Scientist: How can a small protein cover a long stretch of greasy helices while accommodating the charged side chains scattered along them? That is the problem posed by this lipoprotein from Alphaproteobacteria.

The target sequence is: MMSRLAASAAALAILSACASTPEPCTPEWVEYKTEKILTRFARANRADVQRLKTFAETLDQDDISPLVALQIPAMIEDFRTLADNFEADALPMINAAIDQCGRPEELVPAFAEFLRREGVGEDVLEWVELLGAFMVES

The starting binder, with 88 residues and three helices, is: MSSSSSSSLIRAFSLFLLKFKANGFNFDDMDNFLDELKDVNDKFLELAAKGDDDDEEFKKVKKKLEKKFKKLLKIIKIIVEILDYVDN

Modelled complex:
């Protein structure tokens, strides 16, 4: 029924899906939901994000001086506030979206393969490992 | 021709969130890390005020502070890049 001869109608349906919400629980849908939720979160936290950006651009991480160290408590507080707001405001929406799709351990391999097919390099995947290591003390 | 660097970061962050959910991670370890960083930083400032740059304890605390600070800055740079991208 869904043969190659129906390709024109399927192409129109595919274009409509790309112009709107992707099909639920596909890797494209996960990316779409993440981006939407993060956009809302970033907008709500612009001041914290800008302060953290300024810290990252201006503080010398090599040979830390007392002048740098005097700014570290403010940087920690700003980052903790952003993380607390993410945990309170964004993470529940992300978890609810993922929970619609069954077990997340089954989604991880599919999404990782999607990223590889889309040409995401190993250097970008290294950031996933860094974030994971940060969340687990070792 | 692939996606931009910023688009790839959203994809990587999505994978991180899936792994976070799958492994049952939480923010307690992050809070512990930030508390430890603050404690090491407080000690660094205390020792720096004594002015003995050759003191072995000062050298050890400074090195420990630099390691922890570099780790936090790497995370902050990633997060800021992602959030700047989606807000622009």
């Amino acid at each position: 029924m869904m043969s190659r001869l129906a390709a024109s109608a399927a192409a129109l349906a595919i274009l409509s899906a790309c112009a709107s919400t992707p099909e639920p629980c596909t890797p494209e849908w996960v990316e779409y939901k993440t981006e939407k939720i993060l956009t809302r979160f970033a907008r709500a936290n612009r001041a914290d994000v800008q302060r953290l950006k300024t810290f990252a651009e201006t503080l010398d991480q090599d040979d830390i001086s007392p002048l740098v160290a005097l700014q570290i408590p403010a940087m920690i507080e700003d980052f903790r506030t952003l993380a607390d707001n993410f945990e309170a405001d964004a993470l529940p929406m992300i978890n609810a979206a993922i929970d619609q799709c069954g077990r997340p351990e089954e989604l991880v391999p599919a999404f990782a393969e999607f990223l590889r097919r889309e040409g995401v390099g190993e250097d970008v995947l290294e950031w996933v490992e860094l974030l994971g290591a940060f969340m687990v003390e070792s | 021709m692939s996606s931009s660097s910023s688009s790839s970061l959203i994809r990587a962050f999505s994978l991180f969130l899936l792994k976070f959910k799958a492994n049952g991670f939480n923010f307690d370890d992050m809070d512990n890390f930030l508390d430890e960083l603050k404690d090491v930083n407080d000690k660094f400032l205390e020792l720096a005020a004594k002015g003995d740059d050759d003191d072995e304890e000062f050298k050890k605390v400074k090195k420990k502070l630099e390691k922890k600070f570099k780790k936090l800055l790497k995370i902050i740079k990633i997060i800021v890049e992602i959030l700047d991208y989606v807000d622009n």

Colleague: All structures and binding effects here are computed, not measured. Mutated residues always belong to the binder, and the partners they touch belong to the target.

Scientist: What comes of Leu9 to Ile, Ile10 to Met and Glu81 to Lys? Leu9 and Glu81 rest against target Trp127, and Ile10 against Glu35.

Colleague: The predicted effect is neutral, so the start remains the running best. Met10 also reaches Thr34 and Leu38, perhaps offsetting the looser contact with Trp127.

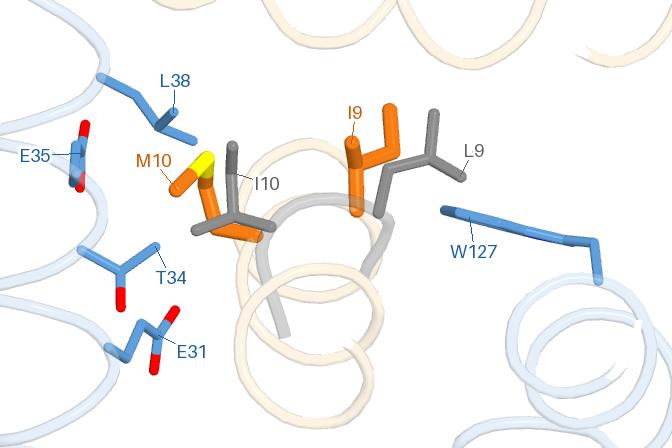
Ile10 to Met and Leu9 to Ile with target Glu35, Leu38 and Trp127, showing old side chains in gray, new ones in orange and target residues in blue. These views use one predicted model apiece and draw its polar contacts as dashes; a bond that most other predictions lack is treated as absent in the text.

Scientist: And Met30 to Ser, Glu36 to His and Asp87 to Tyr? Met30 touches Phe79, Ala83 and Phe134, Glu36 lies near Glu137, and Asp87 forms a salt bridge with Arg46.

Colleague: Little change is expected. Ser30 keeps only Phe134, while Tyr87 lies along Ala42, Arg43 and Arg46. Relief of repulsion from Glu137 may balance the losses.

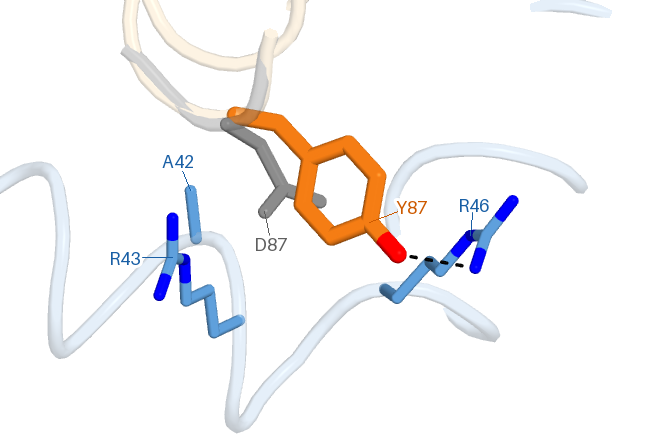
Asp87 to Tyr beside target Ala42, Arg43 and Arg46.

Scientist: Take Ala48 to Val, Leu73 to Asn, Tyr85 to Phe and Asp87 to Ile. Ala48 grazes Pro66, Leu73 meets Gln61, Tyr85 skims Glu35, and Asp87 pairs with Arg46.

Colleague: This step is predicted to be neutral. Val48 settles against Pro66, Asn73 hydrogen-bonds to Gln61, and Phe85 has no stable partner. Ile87 still touches Arg46, suggesting that the salt bridge is dispensable.

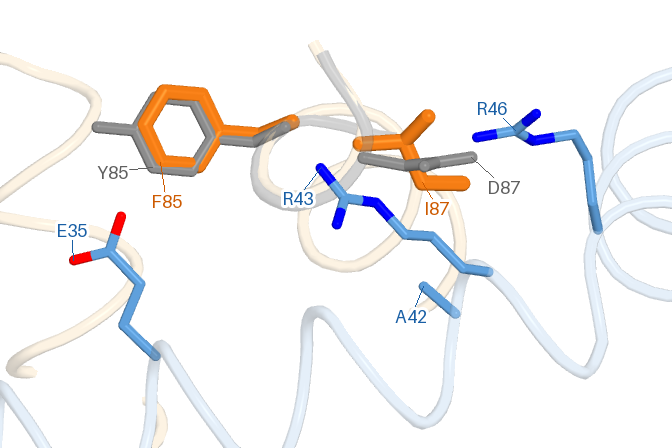
Asp87 to Ile and Tyr85 to Phe with target Glu35, Ala42 and Arg46.

Scientist: What about Leu15 to Met, Leu45 to Ala and Leu65 to Gln? Leu15 sits among Phe111, Leu115 and Val128, Leu45 covers Pro66, Ala69 and Leu70, and Leu65 meets Ile64.

Colleague: They are expected neither to help nor to hurt. Met15 keeps most of its neighbors and Gln65 retains Ile64. Ala45 loses contact, so that patch may contribute little.

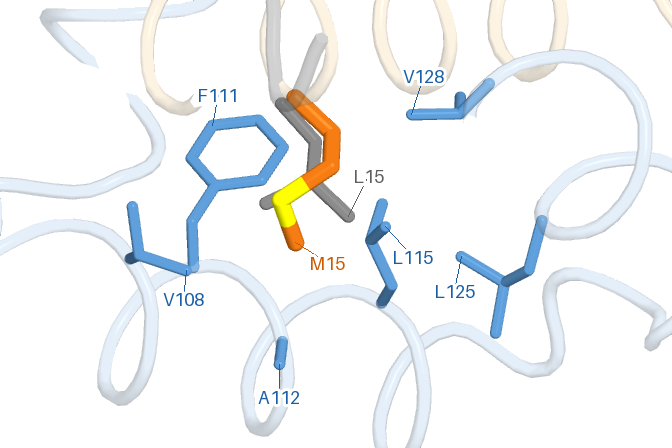
Leu15 to Met among target Phe111, Leu115 and Val128.

Scientist: Consider Phe16 to Val, Leu34 to Ala, Glu36 to Gln and Ile76 to Val. Phe16 touches Leu131 and Met135, Glu36 neighbors Glu137, and the other two share target Phe79.

Colleague: Predicted binding holds level. Val76 keeps Leu52, Met75 and Phe79, Val16 finds Val128, Ala34 retains only Arg80, and Gln36 disengages. Smaller nonpolar side chains apparently suffice.

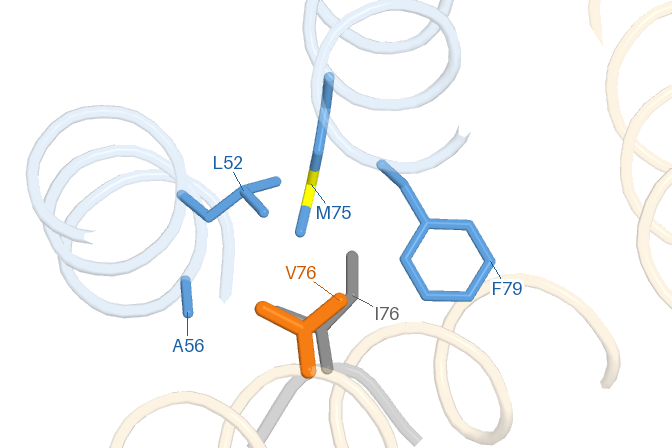
Ile76 to Val against target Leu52, Met75 and Phe79.

Scientist: How about Phe16 to Tyr, Ala22 to His, Leu45 to Phe and Lys74 to Met? Their present partners include Met135, Pro104, Pro66 and Leu130, respectively.

Colleague: The predicted effect is neutral. Tyr16 trades Met135 for Val128 and Gly132, His22 touches only Glu105, and the others keep their partners. These sites seem to accept the substitutions without rewarding them.

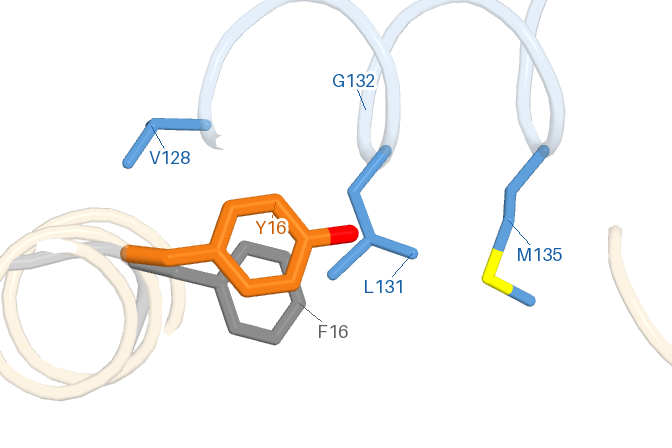
Phe16 to Tyr near target Val128, Leu131, Gly132 and Met135.

Scientist: Next come Asp31 to Glu, Phe44 to Leu, Lys70 to Arg and Glu81 to Lys. Asp31 pairs with Arg80 and Lys70 with Asp62, Phe44 covers Ile64, Ser65, Pro66 and Ala69, and Glu81 meets Trp127.

Colleague: No real difference is predicted. Glu31 preserves its salt bridge and Arg70 hydrogen-bonds to the Asp62 backbone. Leu44 merely brushes Ala69, so the ring appears unnecessary in this combination.

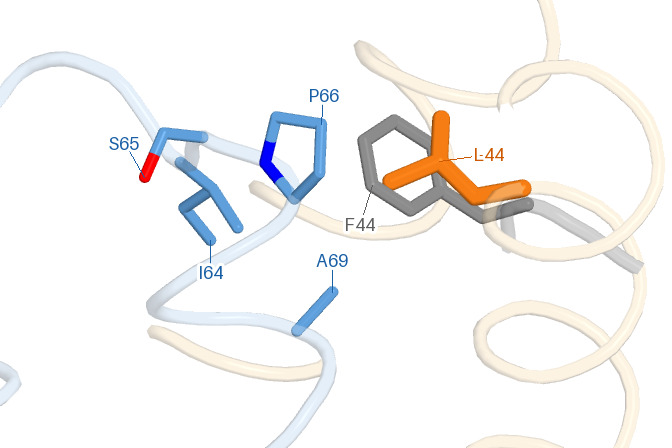
Phe44 to Leu beside target Ile64, Pro66 and Ala69.

Scientist: What of Ser14 to Ile, Asp29 to Glu, Leu83 to Arg and Asp87 to Glu? Ser14 hydrogen-bonds to Thr34, Asp29 touches Val136 and Glu137, Leu83 nestles among Phe41, Ala42 and Val49, and Asp87 pairs with Arg46.

Colleague: This is expected to hurt, so it is dropped. Glu87 keeps its pairing, but Ile14 loses the hydrogen bond and Glu29 disengages. Arg83 leaves Phe41 and Ala42, bonding to Gln50 near positively charged Lys53. Lost nonpolar contact and repulsion are plausible causes, though no mutation is isolated.

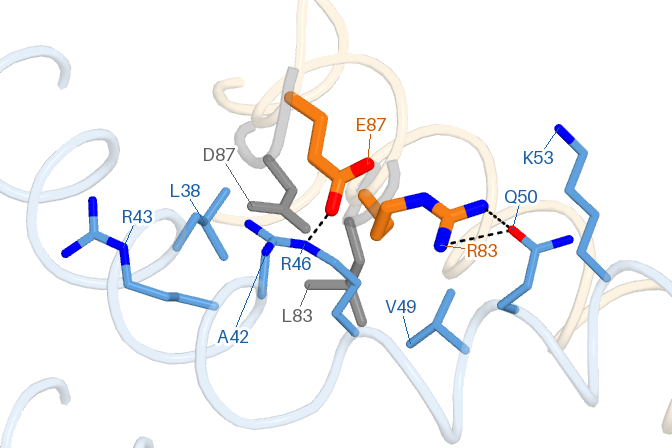
Leu83 to Arg and Asp87 to Glu with target Arg46, Val49, Gln50 and Lys53.

Scientist: And Arg11 to Tyr, Leu18 to Ile and Asp35 to Val? Arg11 pairs with Glu31 and Glu118, Asp35 with Arg80, and Leu18 touches Ile98, Leu107 and Phe111.

Colleague: The expected effect is neutral. Tyr11 picks up Pro27 and Phe114, and Ile18 adds Pro104 and Val108. Broader packing may compensate for the missing salt bridges.

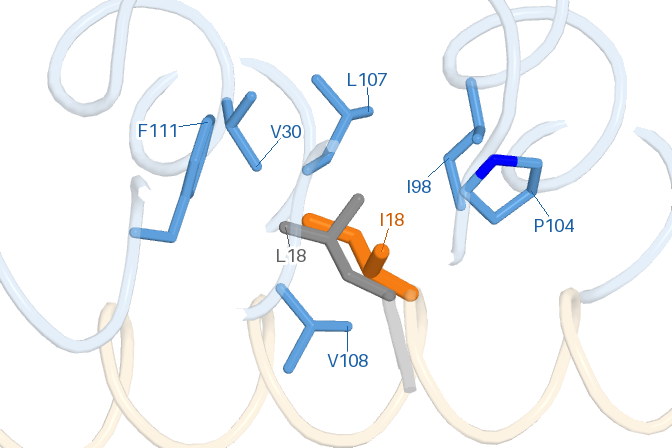
Leu18 to Ile among target Ile98, Leu107 and Phe111.

Scientist: What follows from Phe16 to Leu, Leu17 to Ser and Ile78 to Phe? Phe16 contacts Leu131 and Met135, Leu17 contacts Phe86 and Ile94, and Ile78 contacts Trp127 and Leu130.

Colleague: Predicted binding is about unchanged. Leu16 keeps Leu131, Ser17 makes only glancing contact, and Phe78 meets Trp127 and Leu131. New backbone hydrogen bonds from the binder's loop to target Phe134 and Val136 might cover the loss.

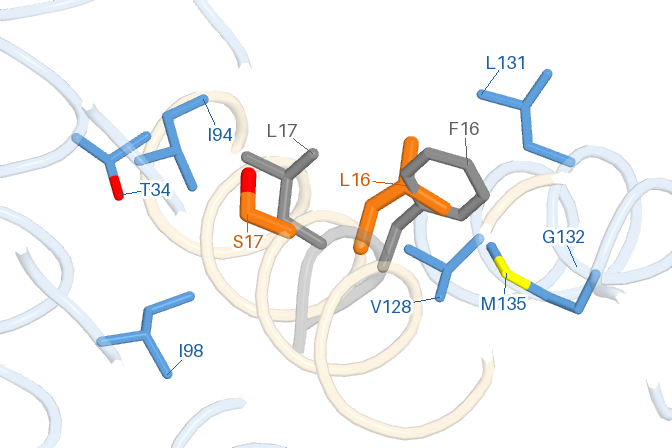
Phe16 to Leu and Leu17 to Ser with target Ile94, Leu131 and Met135.

Scientist: Take Leu18 to Glu, Ala22 to Ser, Leu72 to Ala and Tyr85 to Arg. Leu18 lies against Phe111, Ala22 against Pro104, and Leu72 against Met75 and Phe79, while Tyr85 skims Glu35.

Colleague: The predicted effect is neutral, although the binder shifts. Glu18 and Ser22 lose contact, Ala72 nearly does, and Arg85 pairs with Glu118. The contacts don't explain why so much lost packing is tolerated.

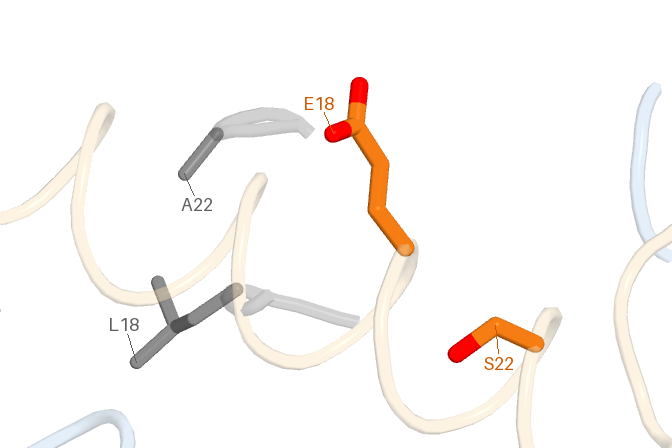
Leu18 to Glu and Ala22 to Ser, with the old binder overlaid on the new pose and no target residue near enough to draw.

Scientist: Still from the start, what about Ala12 to Gly, Lys21 to Arg and Phe69 to His? Ala12 grazes Val124, Lys21 pairs with Asp99, and Phe69 lies among residues including Leu59, Ile64, Ile72 and Met75.

Colleague: These are expected to help, and this becomes the running best. Gly12 remains in light contact. Arg21 keeps its salt bridge and hydrogen-bonds to Asn95. His69 bonds to the Leu59 backbone while retaining Ile64, Ile72 and Met75. Adding polar bonds while preserving much of the packing may explain the joint gain.

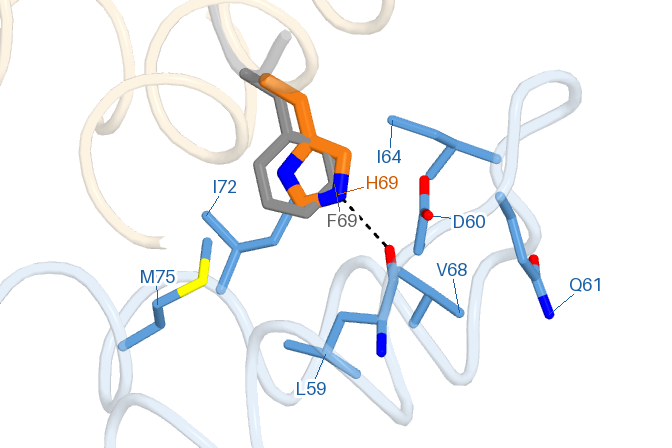
Phe69 to His among target Leu59, Ile64, Ile72 and Met75.

Scientist: On that design, consider Ser4 to Glu, Arg11 to Ala and Ile82 to Val. Ser4 brushes Asp123, Arg11 pairs with Glu31 and Glu118, and Ile82 meets Trp127.

Colleague: No appreciable change is predicted, so none is kept. Glu4 has no stable partner, Ala11 retains only Leu115, and Val82 loosens. Those salt bridges again look expendable.

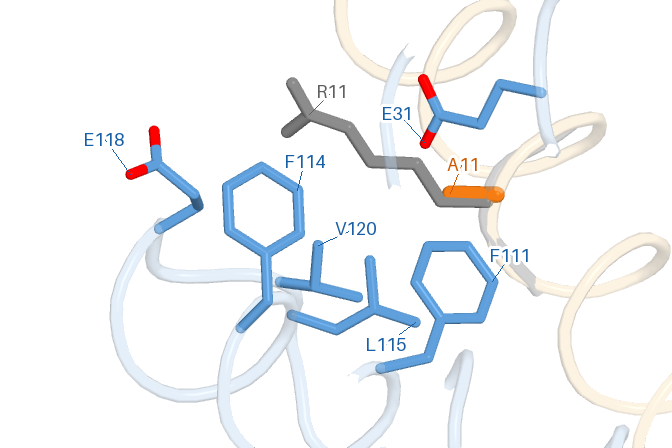
Arg11 to Ala near target Glu31, Leu115 and Glu118.

Scientist: What about Ser8 to Asn, Leu15 to Phe, Phe20 to Ala and Asp84 to Glu? Ser8 grazes Val124 and Trp127, Leu15 touches Phe111, Leu115 and Val128, Phe20 now lacks a stable partner, and Asp84 bonds to Gln50 and Lys53.

Colleague: The predicted effect is positive, and all four enter the running best. Phe15 adds Ala112, and Glu84 keeps its bonds while lying along Lys53. Asn8 and Ala20 touch only lightly. Fuller packing may be responsible, but the credit belongs to the set.

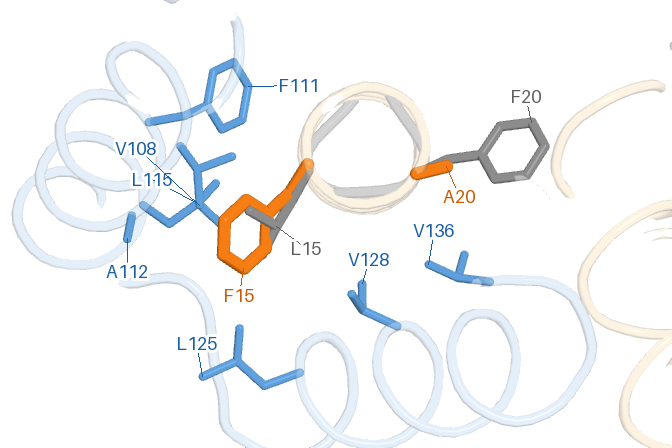
Leu15 to Phe and Phe20 to Ala with target Phe111, Ala112, Val128 and Val136.

Scientist: Then Asn26 to Gln, Leu73 to Gln and Leu83 to Gln? Loop residue Asn26 shares a backbone hydrogen bond with Met135, Leu73 touches Ala56, Asp60 and Met75, and Leu83 meets Phe41, Ala42 and Val49.

Colleague: The predicted effect is strongly negative, so the running best stands. The loop bond moves to Val136, Gln73 keeps only Asp60, and Gln83 trades Phe41 for Arg46. Polar amides probably suit these greasy patches poorly. Position 83 is the stronger suspect, since Asn was tolerated at 73 earlier.

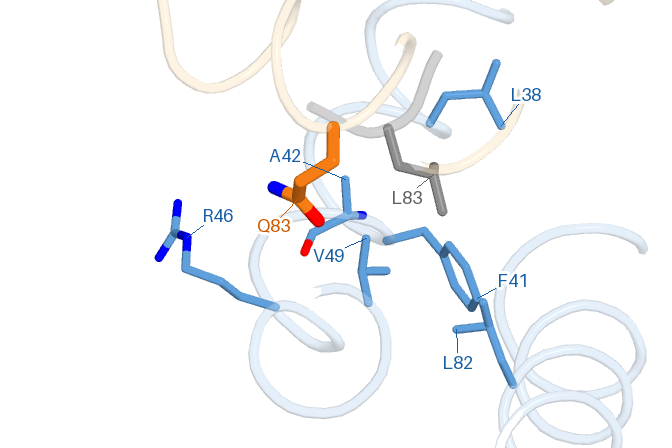
Leu83 to Gln beside target Phe41, Ala42, Arg46 and Val49.

Scientist: How do Asn8 to Glu, Lys19 to His, Leu34 to Val and Leu65 to Phe fare? Asn8 skims Val124, Lys19 pairs with Glu129, Leu34 covers target Ile76, Phe79 and Arg80, and Leu65 meets Ile64.

Colleague: They are expected to hurt and are discarded. Glu8 stays peripheral, Val34 keeps its partners, and Phe65 adds Ala69 and Ile72. However, His19 loses the salt bridge and binder Ser14 loses its hydrogen bond to Thr34. Either loss could matter.

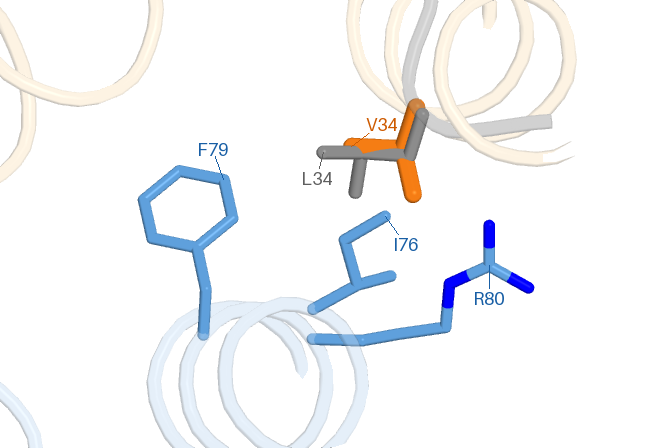
Leu34 to Val against target Ile76, Phe79 and Arg80.

Scientist: And Ile10 to Tyr, Asn41 to Gln, Leu65 to Phe and Ile79 to Met? Ile10 touches Glu31 and Glu35, Asn41 bonds to the Ala69 backbone, Leu65 meets Ile64, and Ile79 meets target Phe79.

Colleague: Their predicted effect is negative, so none carries forward. Tyr10 gains hydrogen bonds to the target backbone and Gln41 keeps its own, while Phe65 moves to Ile72 and Met79 to Trp127. Binder Ser14 again loses its bond, perhaps because bulkier residues disturb the fit.

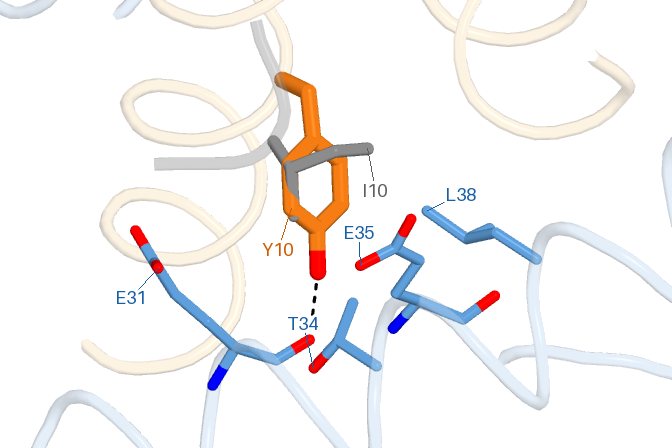
Ile10 to Tyr beside target Glu31, Thr34, Glu35 and Leu38.

Scientist: What of Asn8 to Ile, Asn41 to Ile, Ala48 to Gln and Glu66 to Tyr? Asn8 brushes Val124 and Ala48 brushes Pro66, while Asn41 and Glu66 bond to the backbones of Ala69 and Ile64, respectively.

Colleague: The step is expected to be neutral and isn't kept. Ile8 rests on Val124, Ile41 adds Pro73, Gln48 meets Pro66, and Tyr66 stays against Ile64. Extra packing may replace the lost hydrogen bonds.

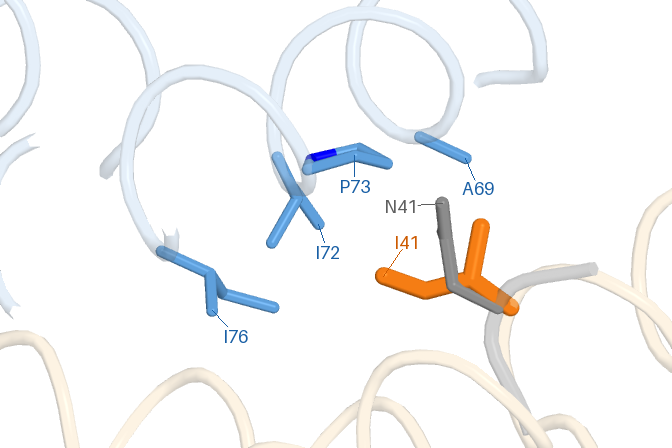
Asn41 to Ile near target Ala69, Ile72 and Pro73.

Scientist: Which design comes out best overall?

Colleague: It carries Ala12 to Gly, Lys21 to Arg and Phe69 to His, followed by Ser8 to Asn, Leu15 to Phe, Phe20 to Ala and Asp84 to Glu. Its predicted binding is far better than the start's, with a confidently modelled interface.

Its sequence is: MSSSSSSNLIRGFSFFLLKARANGFNFDDMDNFLDELKDVNDKFLELAAKGDDDDEEFKKVKKKLEKKHKKLLKIIKIIVEILEYVDN

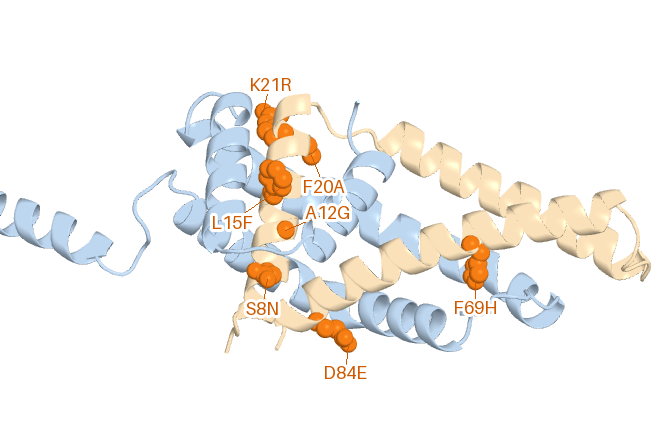
The final complex, with the target in pale blue, the binder in pale orange and side chains differing from the start as orange spheres.

Scientist: So what does this target want from a binder?

Colleague: The predictions favor a broad nonpolar face. In the binder's first helix, Phe13, Phe15, Phe16 and Leu18 cover the region around target Phe111 and Leu131. Binder Met30 and Leu34 in the second helix, with Ile75 and Ile76 in the third, surround target Phe79. Several of these tolerate smaller replacements, but binder Leu83 is best kept nonpolar against target Phe41 and Val49.

They also favor well-placed polar groups: binder Ser14 at Thr34, Lys19 at Glu129, Arg21 at Asp99, His69 at the Leu59 backbone, and Glu84 at Lys53. Charges at binder positions 11 and 87 appear optional. The predictions disfavor combinations that put Arg or Gln at 83, put Phe at 65, or break the Ser14 hydrogen bond. Because mutations always come in groups, each of these preferences is an inference.